User: The target is a transglycosylase SLT domain-containing protein from Vibrio, possibly just one domain: MERRDLLKGIVVAGGMLCMPPAFAASRSVRVPNSYVEAAKKHGIPPIHMYALAVKESNEPKRGKPNPFAMNFKGKSYYFESQQELFLNAQYLVENSQTIFDLGPVQVNWHWHSESFEDLWDATNPFKSLDVGAAYFRKQFEKTGDWFEAAGRYHSFTPDKARTYRRDYEAVYRRIVNA
The starting design is a 74-residue minibinder: QEEKDEKEEEEFQEFVQFFRKYRRKMRRPIRRFRKPAKDGDGDTNGEERADDYAKFEKRMMRRFIQLFRAARRR
Where do they meet?

Expert: The binder's first helix crosses the target's strand residues Met70, Phe72 and Tyr77 and a helical face bearing Leu87, Asn88, Tyr91 and Leu92. Its second helix also touches that face. Around the edges lie the target's Lys73, Lys75, Glu80, Glu84 and Glu94. Every structure and binding outcome here is a prediction, with no measurement behind it.

User: Does a candidate with p.Glu6Met, p.Gln13Glu, p.Phe19Leu and p.Ile30Trp favour or disfavour binding?

Expert: It is predicted to favour binding, and becomes the parent sequence for the next swaps. In the binder's first helix, Glu13 forms a salt bridge with the target's Lys75 and rests on Tyr77, both only grazed by glutamine. Leu19 keeps the target's Leu87 but gives up Glu84 and Asn88. The binder's loop residue Trp30 newly reaches Leu87 and hydrogen-bonds through the backbone to Gln83. Position 6 makes no lasting contact either way. The added charge pairing and nonpolar cover plausibly help, but no swap earns individual credit.

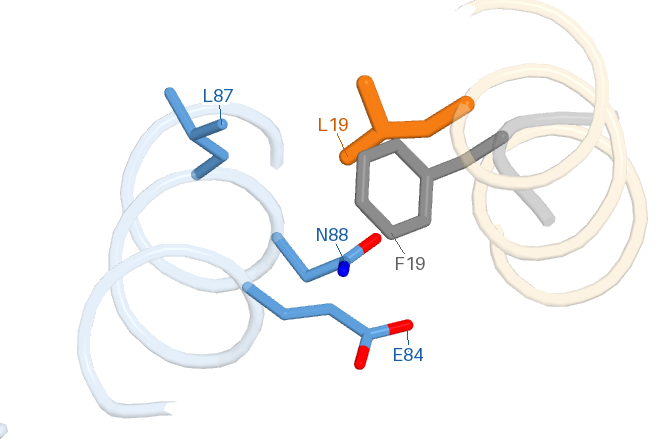
Binder swap p.Phe19Leu beside Glu84, Leu87 and Asn88, with the old side chain gray, the new one orange and target residues blue. The close-ups each come from a single predicted structure, whose polar contacts are dashed; only those that persist from model to model count as bonds in the text.

User: Would p.Glu9Met, p.Phe12Trp, p.Ile65Val and p.Phe68Pro mature affinity?

Expert: No, predicted affinity erodes sharply, and no reliable complex emerges. The binder's Phe12 normally nestles among the target's Met70, Phe72, Tyr77, Asn88, Tyr91 and Leu92, where tryptophan may be too bulky. Proline could also distort the second helix, where binder residues 65 and 68 cover the target's Tyr91.

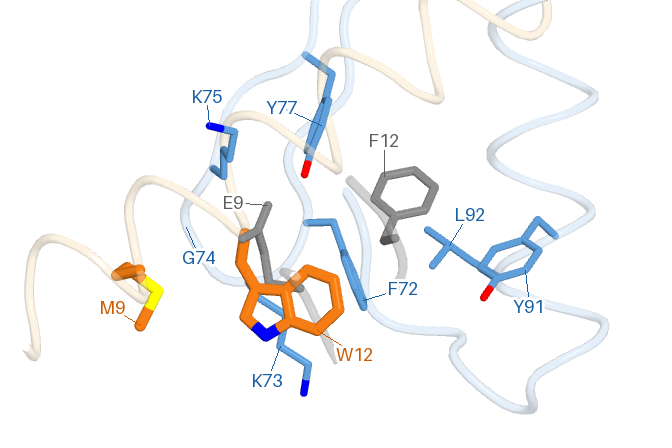
Swaps p.Phe12Trp and p.Glu9Met overlaid on the parent's pose, near target Phe72, Lys73, Tyr77 and Tyr91.

User: Should p.Phe15Tyr with p.Val16Leu bind worse than the parent sequence?

Expert: Yes, far worse in the prediction, with no dependable placement. In the parent, binder Phe15 lies against the target's Asn88 and Tyr91, and Val16 against Tyr77 and Phe79. An added hydroxyl or a longer branch may not fit such close quarters.

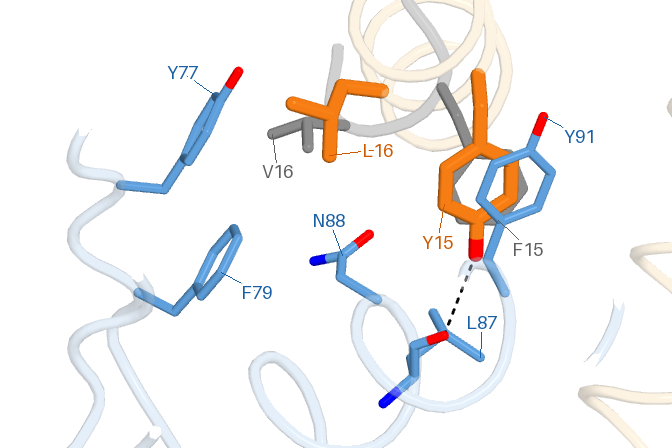
Swaps p.Phe15Tyr and p.Val16Leu near target Tyr77, Phe79, Asn88 and Tyr91.

User: How do p.Glu2Lys, p.Glu8Ala, p.Ile65Lys and p.Arg69Leu affect binding?

Expert: They are predicted to disfavour it. Binder Ala8 loses glutamate's salt bridge to the target's Lys73 and hydrogen bond to Gln97, and Leu69 loses arginine's bond to Asn95. Lys65 trades packing on the target's Tyr91 and Glu94 for a salt bridge to Glu94, while position 2 stays clear. The polar losses may outweigh that gain.

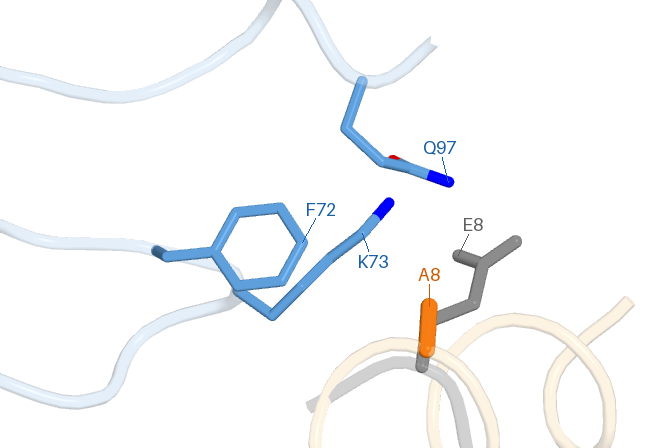
Swap p.Glu8Ala near target Phe72, Lys73 and Gln97.

User: Is p.Glu11Leu with p.Ile65Lys an affinity-maturing change?

Expert: No, predicted affinity stays about flat, so the parent sequence stands. Binder Lys65 again pairs with the target's Glu94, but Leu11 cannot make glutamate's hydrogen bond to Tyr91. The binder shifts, and its Glu8 loses the target's Lys73. Gains and losses may cancel.

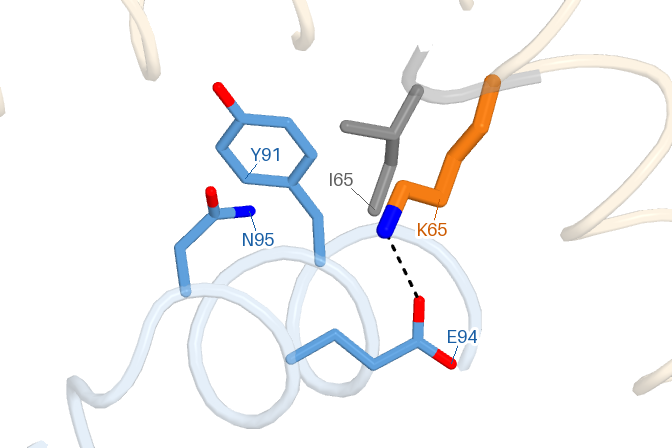
Swap p.Ile65Lys near target Tyr91, Glu94 and Asn95.

User: Would you expect weaker binding from p.Arg20Asn with p.Arg69Leu?

Expert: Yes, much weaker in the model. The binder's Arg20 hydrogen-bonds to the target's Tyr78 backbone and pairs with Glu84, whereas the short, neutral asparagine only brushes Glu84. Leu69 exchanges a bond to the target's Asn95 for contact with Tyr91. Losing arginine's reach and charge is a plausible cost.

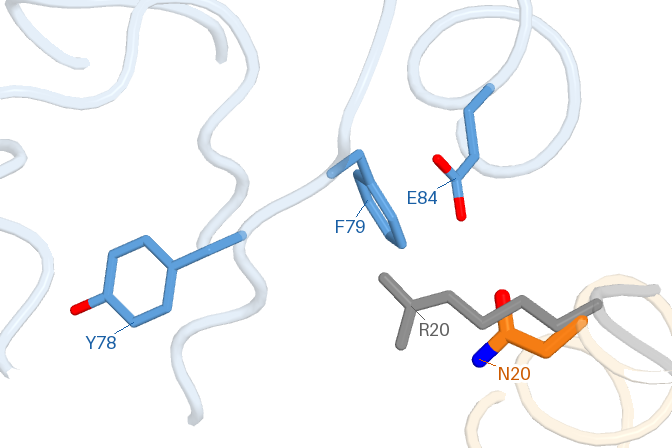
Swap p.Arg20Asn near target Tyr78, Phe79 and Glu84.

User: Is binding favoured by p.Phe12Leu, p.Glu13Ala, p.Lys58Ile and p.Met61Ala?

Expert: It is strongly disfavoured in the prediction, which finds no trustworthy arrangement. Leucine may underfill the hollow that binder Phe12 occupies. The other swaps remove side chains that meet the target's Lys75, Glu94, Leu87 and Gln90, so the blame cannot be assigned.

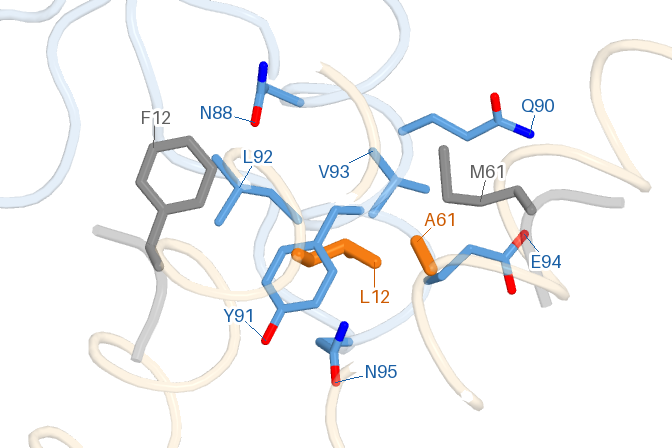
Swaps p.Phe12Leu and p.Met61Ala overlaid on the parent's pose, near target Asn88, Gln90, Tyr91 and Leu92.

User: Do p.Glu8Ser, p.Glu9Leu, p.Arg20Phe and p.Arg69Asn mature affinity?

Expert: No, computed affinity falls steeply and the binder shifts. Its Ser8 keeps the bond to the target's Gln97 but not the Lys73 salt bridge, and Leu9 loses glutamate's bond to Tyr77. Phe20 leans on the target's Phe79 instead of bonding to Tyr78 and Glu84, and Asn69 lets go of Asn95. Nonpolar contact seems a poor substitute along these polar edges.

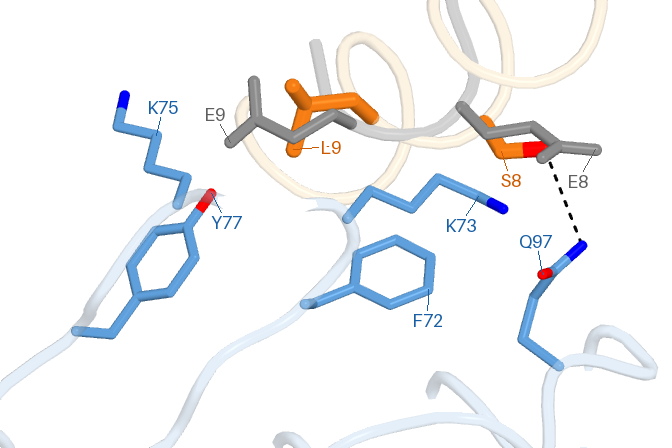
Swaps p.Glu9Leu and p.Glu8Ser near target Lys73, Lys75, Tyr77 and Gln97.

User: Should the candidate with p.Glu9Gln and p.Arg62Tyr fall behind the parent sequence?

Expert: Yes, it is expected to bind worse. Binder Gln9 still hydrogen-bonds to the target's Tyr77 but leaves Lys73 and Lys75. In the second helix, Tyr62 touches and hydrogen-bonds to the target's Gln90 and Glu94, replacing arginine's salt bridge to Glu94. Each swap removes a complementary charge, which may explain the decline.

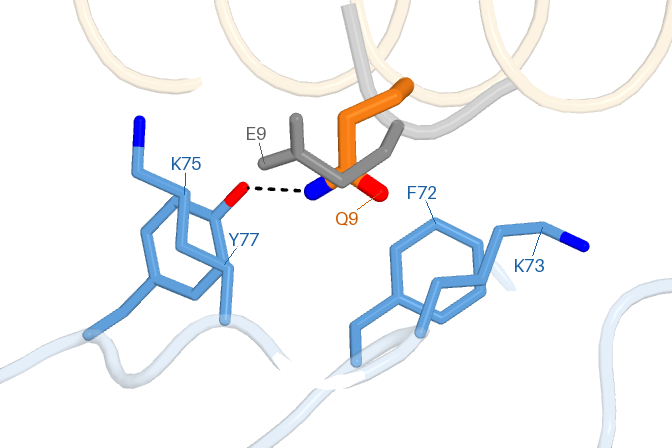
Swap p.Glu9Gln near target Lys73, Lys75 and Tyr77.

User: Do p.Lys58Arg and p.Ile65Leu favour or disfavour binding?

Expert: The prediction is that they disfavour it. Binder Lys58 and Ile65 both touch the target's Glu94, and neither replacement does, although Leu65 keeps Tyr91. The binder's Arg69 also loses the target's Asn95. Even similar side chains appear able to loosen this edge.

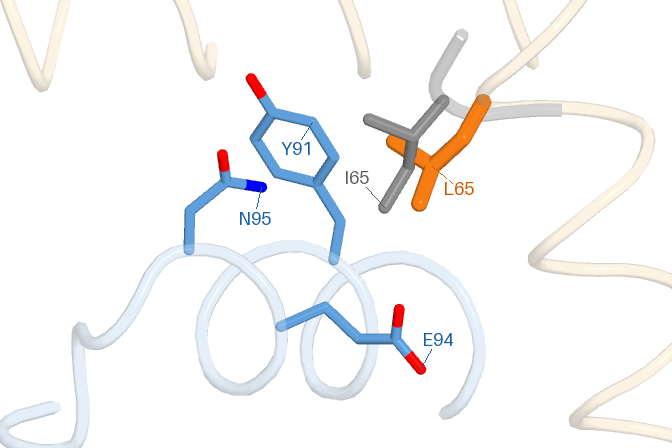
Swap p.Ile65Leu near target Tyr91, Glu94 and Asn95.

User: Would p.Val16Thr with p.Arg32Gly count as affinity maturation?

Expert: No, modelled affinity drops greatly, and the binder's position becomes uncertain. Threonine resembles binder Val16 in shape but would bring a hydroxyl against the target's Tyr77 and Phe79 rings. Glycine removes the loop side chain that rests on the target's Trp120. Either could matter.

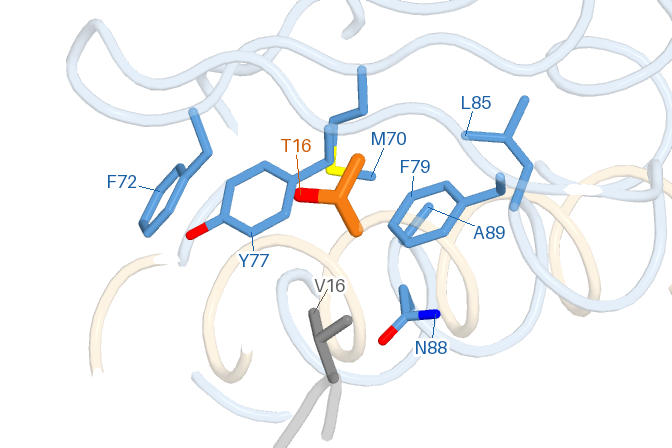
Swap p.Val16Thr overlaid on the parent's pose, near target Phe72, Tyr77 and Phe79.

User: Should p.Phe15Met with p.Arg31His bind worse than the parent sequence?

Expert: Yes, far worse by prediction. Binder Met15 keeps the target's Tyr91 but loses Asn88. Arg31 only skims the target's Gln83, and histidine makes no lasting contact. The binder's hold on Gln83, Trp120 and Glu94 also slips elsewhere. A flat ring may suit position 15 better than a flexible chain, though the direct changes hardly explain so large a drop.

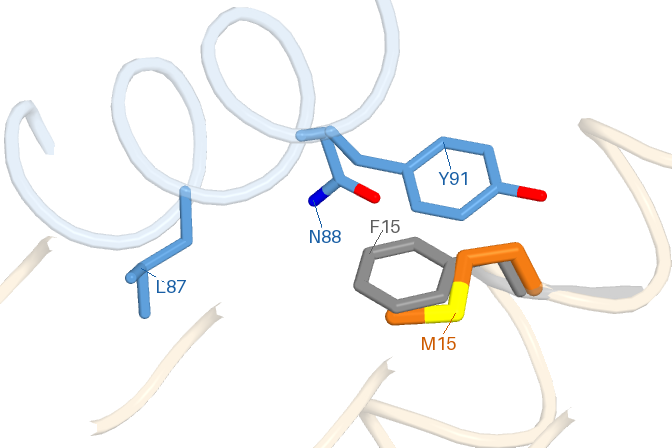
Swap p.Phe15Met near target Leu87, Asn88 and Tyr91.

User: What do p.Val16Asp and p.Arg62Tyr do for binding?

Expert: They heavily disfavour it in the model, leaving no credible docking. Binder Tyr62 gives up the salt bridge to the target's Glu94, but an earlier candidate carrying it still docks. Suspicion therefore falls on Asp16, which would bury a charge against the target's Tyr77 and Phe79.

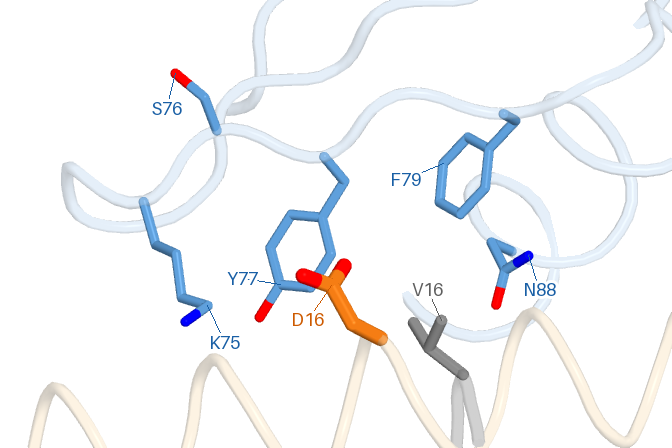
Swap p.Val16Asp overlaid on the parent's pose, near target Lys75, Tyr77 and Phe79.

User: Does affinity mature with p.Glu9Tyr, p.Glu11Gln, p.Arg32Met and p.Met61Gln?

Expert: No, it is predicted to erode. Binder Tyr9 meets the target's Phe72 and Lys75 in place of Lys73 and Tyr77. Gln11 loses the hydrogen bond to the target's Tyr91, Met32 leaves Trp120, and Gln61 keeps Leu87 while trading Gln90 for Phe86. The binder shifts and its Glu8 parts from the target's Lys73, so weakened polar anchoring may contribute.

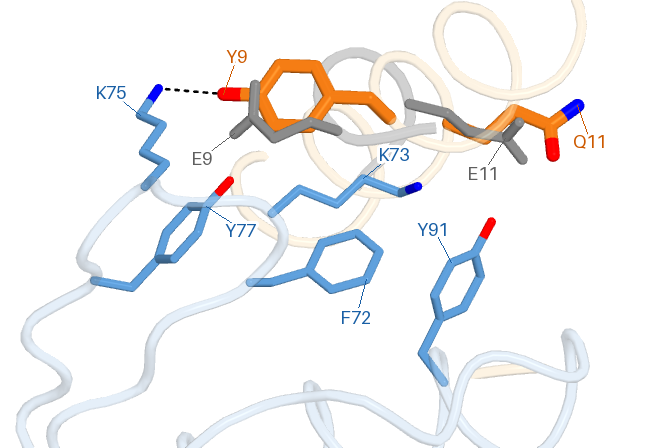
Swaps p.Glu9Tyr and p.Glu11Gln near target Phe72, Lys75, Tyr77 and Tyr91.

User: Would p.Glu8Arg, p.Phe12Leu, p.Arg23Gln and p.Phe68Tyr bind worse than the parent sequence?

Expert: Yes, the forecast is far worse, with no settled binding mode. Binder Arg8 would face the like-charged target Lys73, and Leu12 again removes the central ring. The other swaps alter residues touching the target's Gln83 and Tyr91, so several causes are possible.

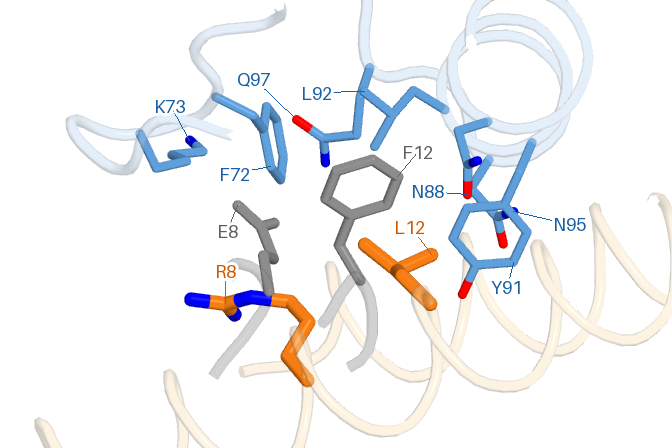
Swaps p.Phe12Leu and p.Glu8Arg overlaid on the parent's pose, near target Phe72, Lys73, Tyr91 and Gln97.

User: Do p.Glu8Gln, p.Glu9Trp, p.Val16Leu and p.Trp30Tyr favour binding?

Expert: They are predicted to disfavour it greatly, and no convincing complex forms. The binder loses both glutamates beside the target's Lys73, Leu16 may again crowd Tyr77 and Phe79, and Tyr30 offers a smaller ring to Leu87. Their separate effects remain unknown.

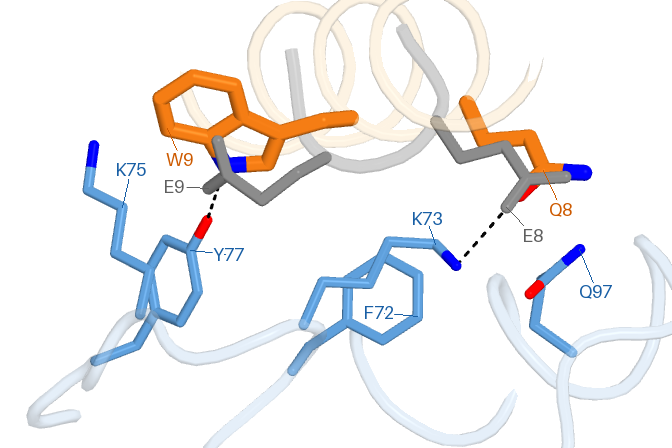
Swaps p.Glu9Trp and p.Glu8Gln near target Lys73, Lys75, Tyr77 and Gln97.

User: Would p.Glu57Arg with p.Ile65Lys be affinity-maturing?

Expert: Yes, predicted affinity improves, and this becomes the parent sequence. In the binder's second helix, Glu57 scarcely reaches the target's Phe86 and Gln90, whereas Arg57 lies against Phe86 and Trp120, rings that suit arginine's flat, positive tip. Lys65 pairs with the target's Glu94. The binder shifts, its Arg23 gaining a salt bridge to Glu80 while packing on Lys73 and Lys75 thins. Earlier Lys65 candidates bring no gain, which points toward Arg57, but that swap never appears alone.

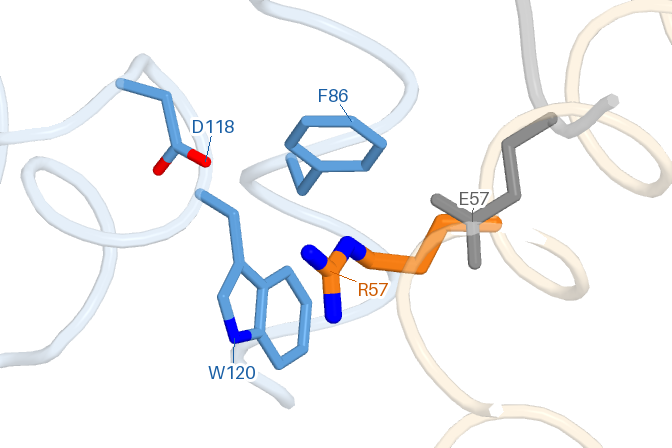
Swap p.Glu57Arg near target Phe86, Asp118 and Trp120.

User: Which design is best overall?

Expert: This one, carrying p.Glu6Met, p.Gln13Glu, p.Phe19Leu, p.Ile30Trp, p.Glu57Arg and p.Ile65Lys: QEEKDMKEEEEFEEFVQFLRKYRRKMRRPWRRFRKPAKDGDGDTNGEERADDYAKFRKRMMRRFKQLFRAARRR
It is predicted to bind far better than the starting design, with a confidently modelled interface.

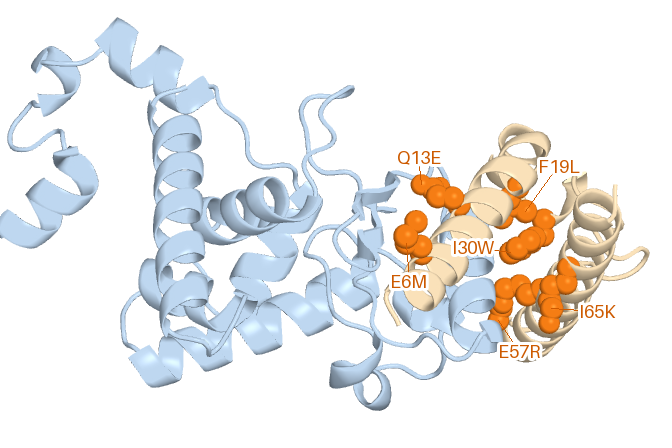
The whole final complex, with the target pale blue, the binder pale orange and side chains that differ from the start as orange spheres.

User: What does this target want from a binder?

Expert: The predictions favour a snug nonpolar centre: binder Phe12 in the hollow around the target's Phe72, Tyr77 and Tyr91, Phe15 against Asn88 and Tyr91, and a small, nonpolar Val16 against Tyr77 and Phe79. Binder Leu19, Met26, Met61, Phe64 and Phe68 extend the cover over the target's Leu87 and Tyr91.

Around that centre, they favour complementary charge. Acidic binder residues at 5, 8, 9 and 13 suit the edge bearing the target's Lys73, Lys75 and Gln97. Binder Arg23 and Arg27 meet the acidic Glu80 and Glu84 patch, Lys65 meets Glu94, and Arg57 lies on Phe86 and Trp120.

They disfavour resizing or adding polarity at binder positions 12, 15 and 16, and removing the acids at 8 and 9. Candidates replacing Arg20 also fare badly, although it makes no steady contact in the final model. Because the swaps come in groups, these preferences for individual positions remain inferences.